The target is a ribbon-helix-helix domain-containing protein from an unclassified Rhizobium.

Target sequence: MKTSQSIRIILDDETLDVVREAVSSGDFASENDVVDEAVRQWAERREEDARHLQDIVLRIRQSLDDPRPSLTQEEAEAEMTRFMAEQERKFSDAAS

Starting binder sequence: MDMEKYKKKFKKLLKKAKKNDVNPVDVLEEIVDFAIDFFPKDDLKKFEKVVKELIEEILKDMS

The predicted pose of the binder on its target:
Amino acid sequence: MKTSQSIRIILDDETLDVVREAVSSGDFASENDVVDEAVRQWAERREEDARHLQDIVLRIRQSLDDPRPSLTQEEAEAEMTRFMAEQERKFSDAAS
Amino acid sequence: MDMEKYKKKFKKLLKKAKKNDVNPVDVLEEIVDFAIDFFPKDDLKKFEKVVKELIEEILKDMS
């Protein structure tokens, strides 16, 4: 690459302390390496989540070809109500 | 099933997950697992459209 560009990043004091501690501990050779690794990990997580979301759509499409349970409207509503209450309970307990 | 009713509930659940540091992708997967196990075919077809909307919302928040 014949030309390169840089950007200027301003970190708050708390974040800068974390970055400097990572360098002083020997985990990283420089502050730039800390930021580079953090950005790399962030981008990898975004890609993994995006792929996971695409797989979810494919799973739904594949299951449409499978034999389906024969629930009445009332039975399906009861199961959904139970499921939703269980999910909401998980987050209420975690927040408390 | 009334999918518009549940779409609103799913959106609220995903927002609550994010607020509690739970990955909304994992929560959506649990919702999808339930739907795959319990929904009749017509409801699952409607649910697929709901899921695509939920995915767009998750991806918007990731940006």

All structures and outcomes here are computed predictions of the binding interface, not measurements.

## Step 1: Positions 20 and 48

Two binder substitutions, N to K at position 20 and E to D at position 48, give a design predicted to bind more tightly. In helix 1, N20 only grazes the target, whereas the longer lysine rests against target A95. In helix 3, D48 stays beside target I60 but loses the glutamate's salt bridge to R61. The lysine's reach may help, though neither substitution is tested alone. Both enter the working design.

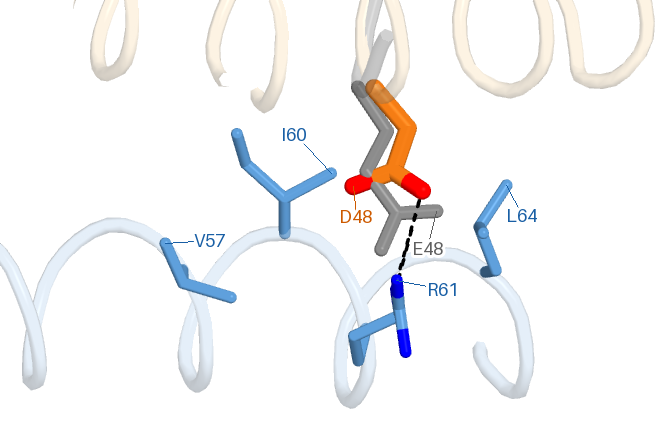
E to D at position 48 near target I60 and R61, with the old side chain gray, the new one orange and target residues blue. These views use one predicted model apiece and draw its polar contacts as dashes; the description keeps to bonds found in a majority of the models.

## Step 2: Positions 34 and 38

Changing F to A at position 34 and F to Y at position 38 leaves predicted binding about level. In helix 2, alanine still touches target M80 and F83 but gives up E79. Tyrosine keeps target L71 and E79 and adds M80, perhaps compensating. The working design stands.

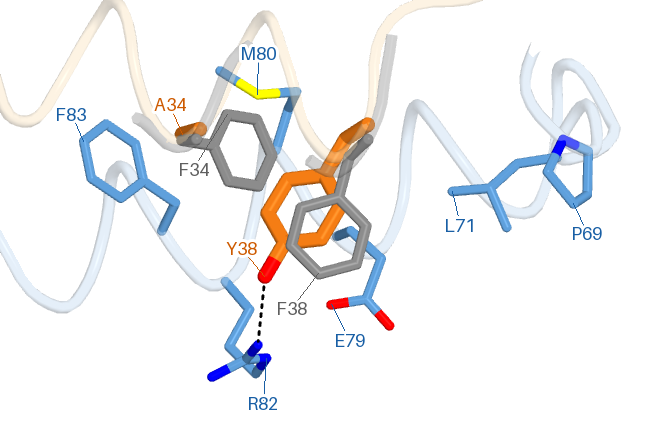
F to A at position 34 and F to Y at position 38, near target L71, E79, M80 and F83.

## Step 3: Positions 32 and 48

With V to S at position 32 and D to E at position 48, the design performs much as before in silico. The small, polar serine in helix 2 largely withdraws from target I56 and I60, while binder E29 and I36 pick up those contacts. E48 restores the salt bridge to target R61 and reaches L64. Gains and losses may cancel, and neither substitution is kept.

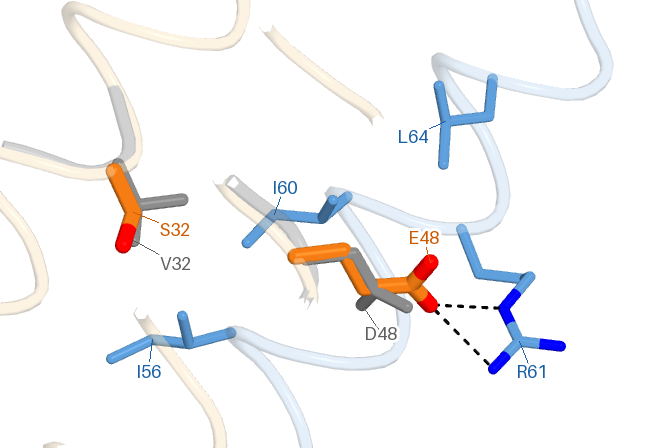
V to S at position 32 and D to E at position 48, near target I56, I60, R61 and L64.

## Step 4: Positions 28 and 51

The variant with L to M at position 28 and V to L at position 51 underperforms in silico and is dropped. M28 still meets target I56, and L51 adds V57 to its contact with I60. Elsewhere, binder E30 loses its hydrogen bond to target Q87. The altered shapes may fit this hydrophobic face less well, but the contacts offer no clear cause.

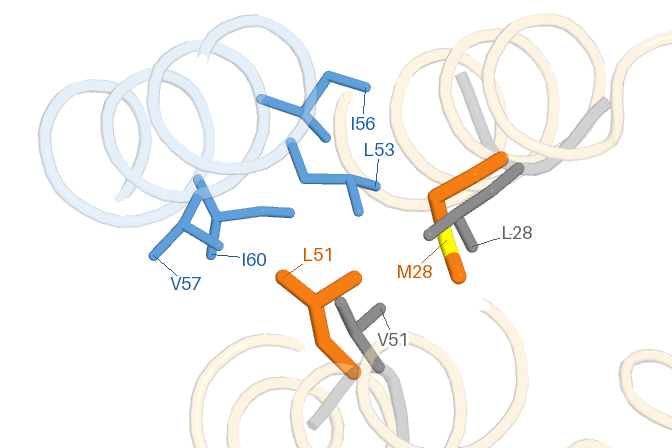
L to M at position 28 and V to L at position 51, near target I56, V57 and I60.

## Step 5: Positions 36 and 44

Substituting I to Y at position 36 and L to V at position 44 is predicted to make the design bind far more weakly. At the end of helix 2, tyrosine gains hydrogen bonds to target D66 and R68 but leaves R59. In helix 3, the shorter valine holds target L64 while losing I60 and S63. The new polar contacts probably cannot repay the lost packing, and the pair is discarded.

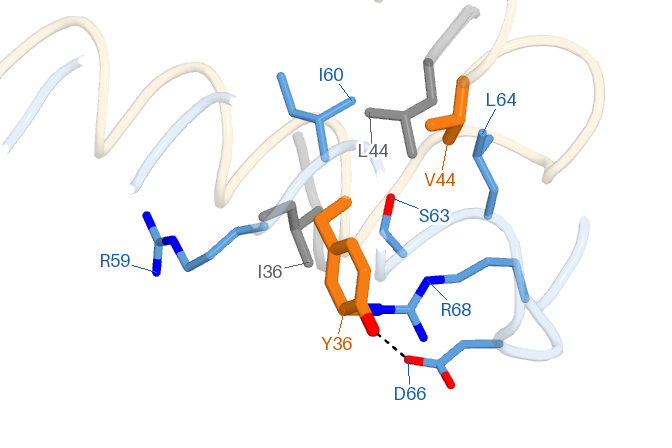
I to Y at position 36 and L to V at position 44, near target R59, I60, S63, L64, D66 and R68.

## Step 6: Positions 29 and 38

Next come E to Q at position 29 and F to V at position 38, with little change in predicted binding. Neutral Q29 keeps the hydrogen bond to target H52 but forfeits the salt bridge to R59. V38 retains target L71 and E79 and adds A76, suggesting that a ring is optional here. The working design is unchanged.

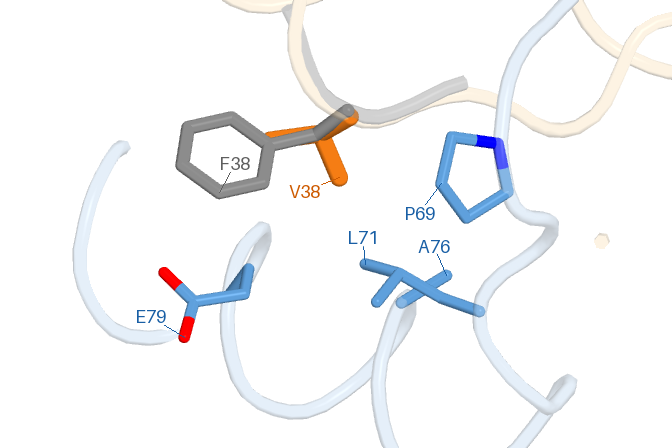
F to V at position 38, near target L71, A76 and E79.

## Step 7: Positions 13 and 34

A design carrying L to I at position 13 and F to Y at position 34 is predicted to bind more weakly. I13 in helix 1 adds target M84 to the leucine's contacts with Q87, E88 and F91. Y34 hydrogen bonds to target E79 and R82 but leaves M80. Trading a nonpolar contact for polar ones may be costly, though the isoleucine could also be responsible. Neither is retained.

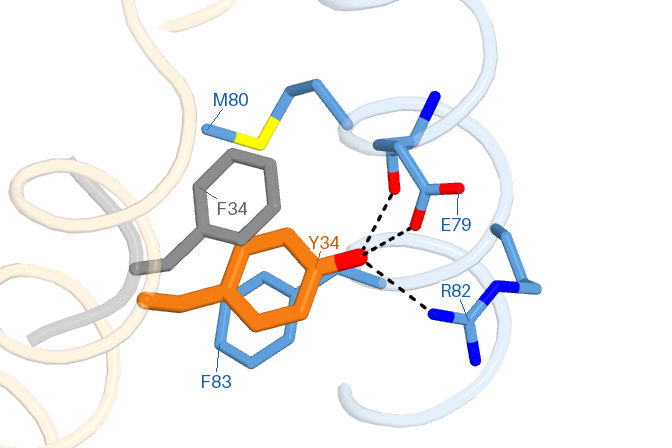
F to Y at position 34, near target E79, M80, R82 and F83.

## Step 8: Positions 6 and 28

Pairing Y to H at position 6 with L to E at position 28 underperforms the working design in silico. H6 in helix 1 keeps target M80 but loses the tyrosine's hydrogen bond to E77. E28 scarcely reaches target I56, where leucine sat against it. A charged group is a plausible mismatch for that hydrophobic partner, and the variant is set aside.

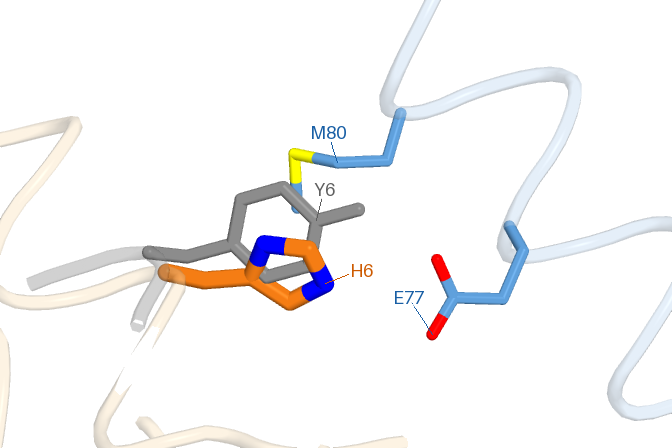
Y to H at position 6, near target E77 and M80.

## Step 9: Positions 32 and 40

Combining V to S at position 32 with P to L at position 40 outperforms the working design in silico. In the loop between helices 2 and 3, proline only brushes target L71 and A76, whereas leucine lies against Q73. S32 keeps target I60, and binder E29 and I36 again gain I56 and I60, respectively. Binder Y6 loses target E77, so that hydrogen bond appears dispensable. Since serine brought no net gain in step 3, leucine is the likelier contributor, though it is never isolated. Both substitutions are carried forward.

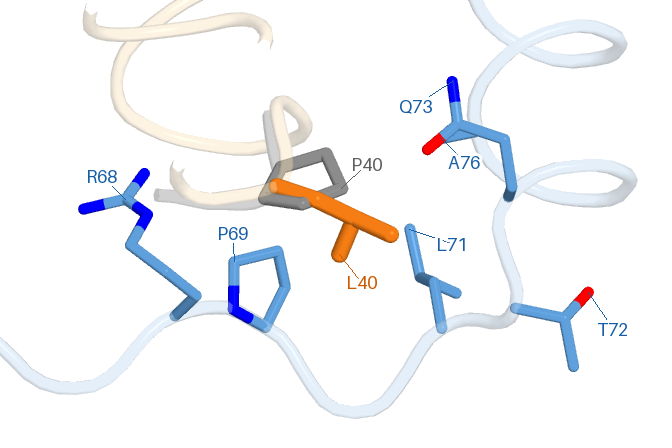
P to L at position 40, near target L71, Q73 and A76.

## Step 10: Positions 17 and 33

Predicted binding hardly moves with A to S at position 17 and D to E at position 33. Like alanine, S17 sits against target F91, and E33 preserves the salt bridge to target R59. These conservative substitutions seem to do the same jobs, and the working design stays as it is.

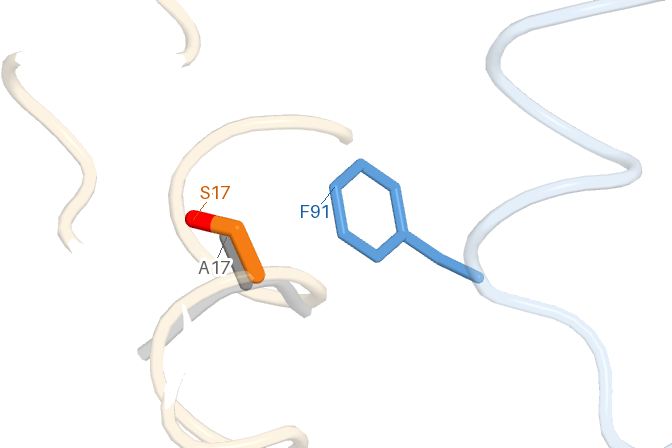
A to S at position 17, beside target F91.

## Step 11: Positions 33 and 43

After D to H at position 33 and D to K at position 43, the design is predicted to bind far more weakly. D33 formed a salt bridge with target R59, and D43 in helix 3 a hydrogen bond with target Q73. Neither replacement finds a steady partner, and the binder shifts on the target. Together with step 10, this suggests that position 33 needs its negative charge, although the charge reversal at 43 may matter too. Both aspartates stay.

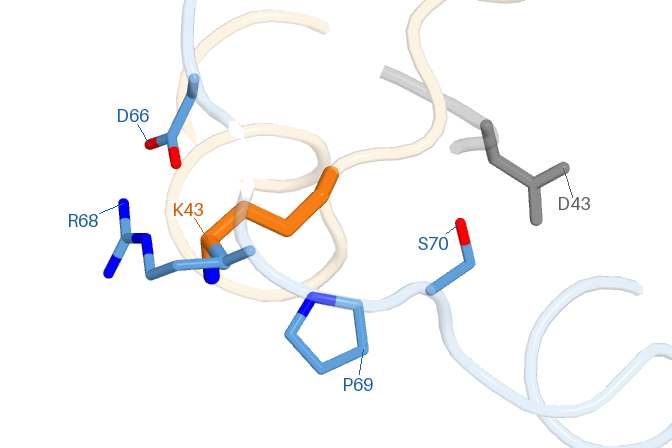
D to K at position 43 near target D66, R68, P69 and S70, with the old binder laid onto the new pose.

## Step 12: Positions 47 and 51

The combination of F to V at position 47 and V to N at position 51 underperforms by a wide margin in silico. Both original helix 3 side chains lie against target I60, and the variant cannot be placed reliably on the target. Shrinking one and making the other polar may undermine this hydrophobic patch or the binder's own core. The pair is rejected.

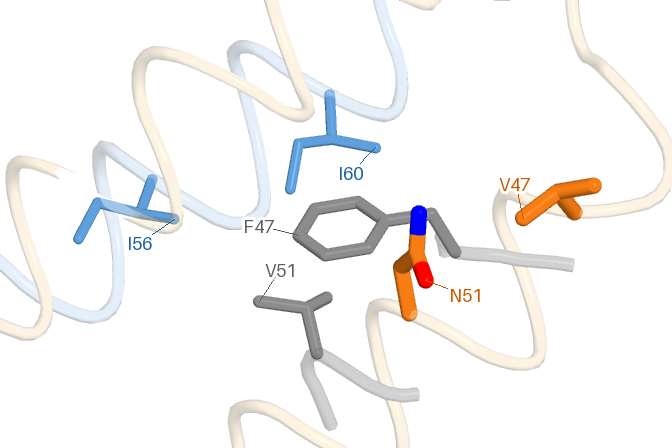
F to V at position 47 and V to N at position 51 near target I56 and I60, with the variant laid onto the earlier design's pose.

## Step 13: Positions 34 and 44

Introducing F to H at position 34 and L to F at position 44 makes little difference in silico. H34 keeps the contacts with target E79, M80 and F83. F44 extends beyond target S63 and L64 to I60 and R68, but binder I36 loses I60 and binder K41 loses its hydrogen bond to the L64 backbone. The larger ring seems merely to redistribute contacts, and nothing is adopted.

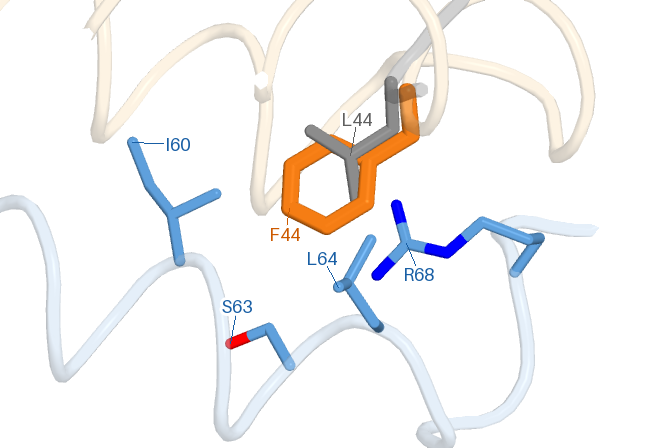
L to F at position 44, near target I60, S63, L64 and R68.

## Step 14: Positions 34 and 41

With F to V at position 34 and K to V at position 41, the binder is predicted to bind much more weakly. V34 loses target E79, as alanine did without net harm in step 2. At the start of helix 3, V41 loses the lysine's contacts with target L64 and R68. The backbone hydrogen bonds from binder I36 and F39 to R68 also disappear. Disruption around that target loop is a plausible cause, and neither substitution is kept.

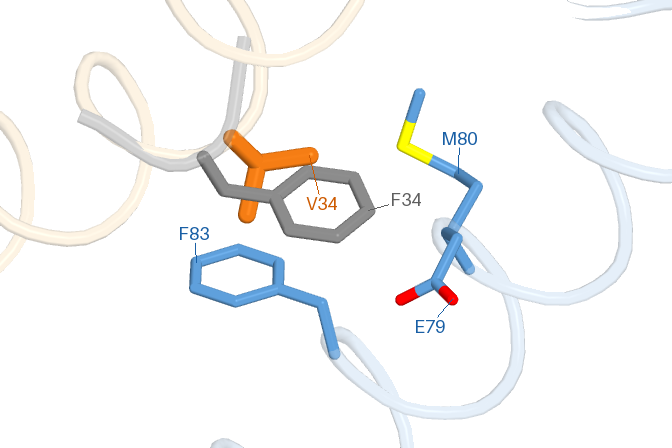
F to V at position 34, near target E79, M80 and F83.

## Step 15: Positions 39 and 44

Making F to L at position 39 and L to F at position 44 yields about the same predicted binding. L39 in the loop loses target M80 but keeps its backbone hydrogen bond to R68, which may matter more than the ring. F44 repeats the exchange of contacts seen in step 13. The working design remains in place.

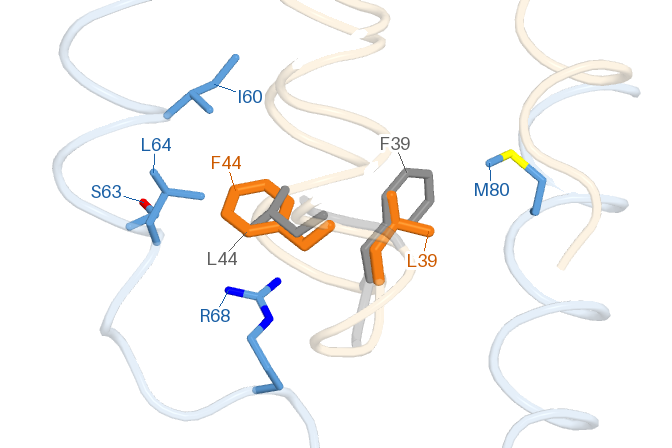
F to L at position 39 and L to F at position 44, near target I60, S63, L64, R68 and M80.

## Step 16: Positions 9 and 38

The variant with K to H at position 9 and F to M at position 38 underperforms sharply in silico and is discarded. H9 in helix 1 all but loses the lysine's contact with target M84. M38 holds target L71 but loses E79, which the tolerated tyrosine and valine both retained. Binder S32 also leaves target I60. These losses may add up, but do not fully explain so large a drop.

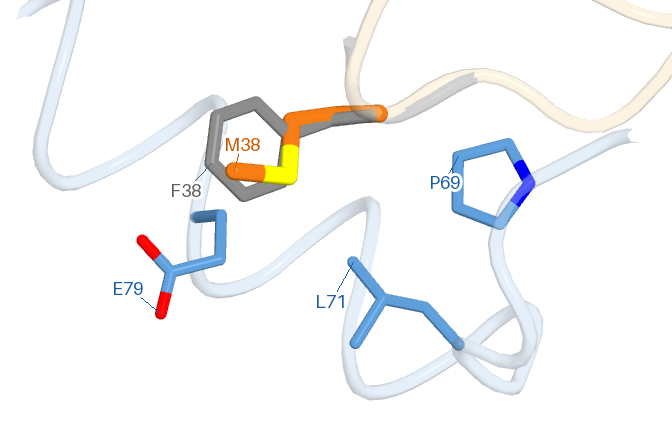
F to M at position 38, near target L71 and E79.

## What the predictions favor

The best design comes from step 9 and is predicted to bind far more tightly than the start, with a confidently modelled interface. It carries N to K at position 20, V to S at position 32, P to L at position 40 and E to D at position 48. In this complex, K20 rests against target F91 and D48 does form a salt bridge with target R61.

Final binder sequence: MDMEKYKKKFKKLLKKAKKKDVNPVDVLEEISDFAIDFFLKDDLKKFDKVVKELIEEILKDMS

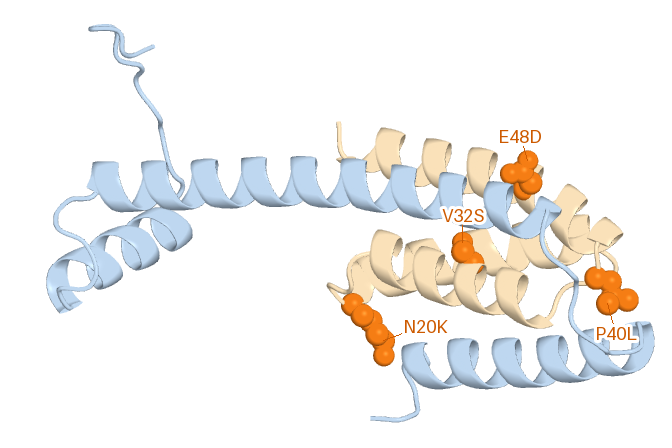
The whole final complex, with the target pale blue, the binder pale orange and side chains that differ from the start shown as orange spheres.

Because substitutions come in pairs, preferences at single positions are inferences. The predictions favor hydrophobic cover for two target surfaces. Binder L28, I36, L44, F47 and V51 lie along the face bearing target I56, I60 and L64, while binder F10, L13, F34 and F38 meet the surface formed by target L71, M80, F83, M84 and F91.

Around these patches, they favor an acidic side chain at binder position 33 for target R59, D43 for target Q73, and a binder loop that keeps its backbone hydrogen bonds to target R68, with leucine at 40 and lysine at 41. Binder positions 17, 29 and 39 appear to tolerate modest changes, and 44 accepts a larger hydrophobic residue.

The predictions argue against charged or polar residues at binder positions 28 and 51, smaller side chains at 44 and 47, and removing the charge at 33. They also discourage tyrosine at 34 or 36, where added hydrogen bonds come with lost packing.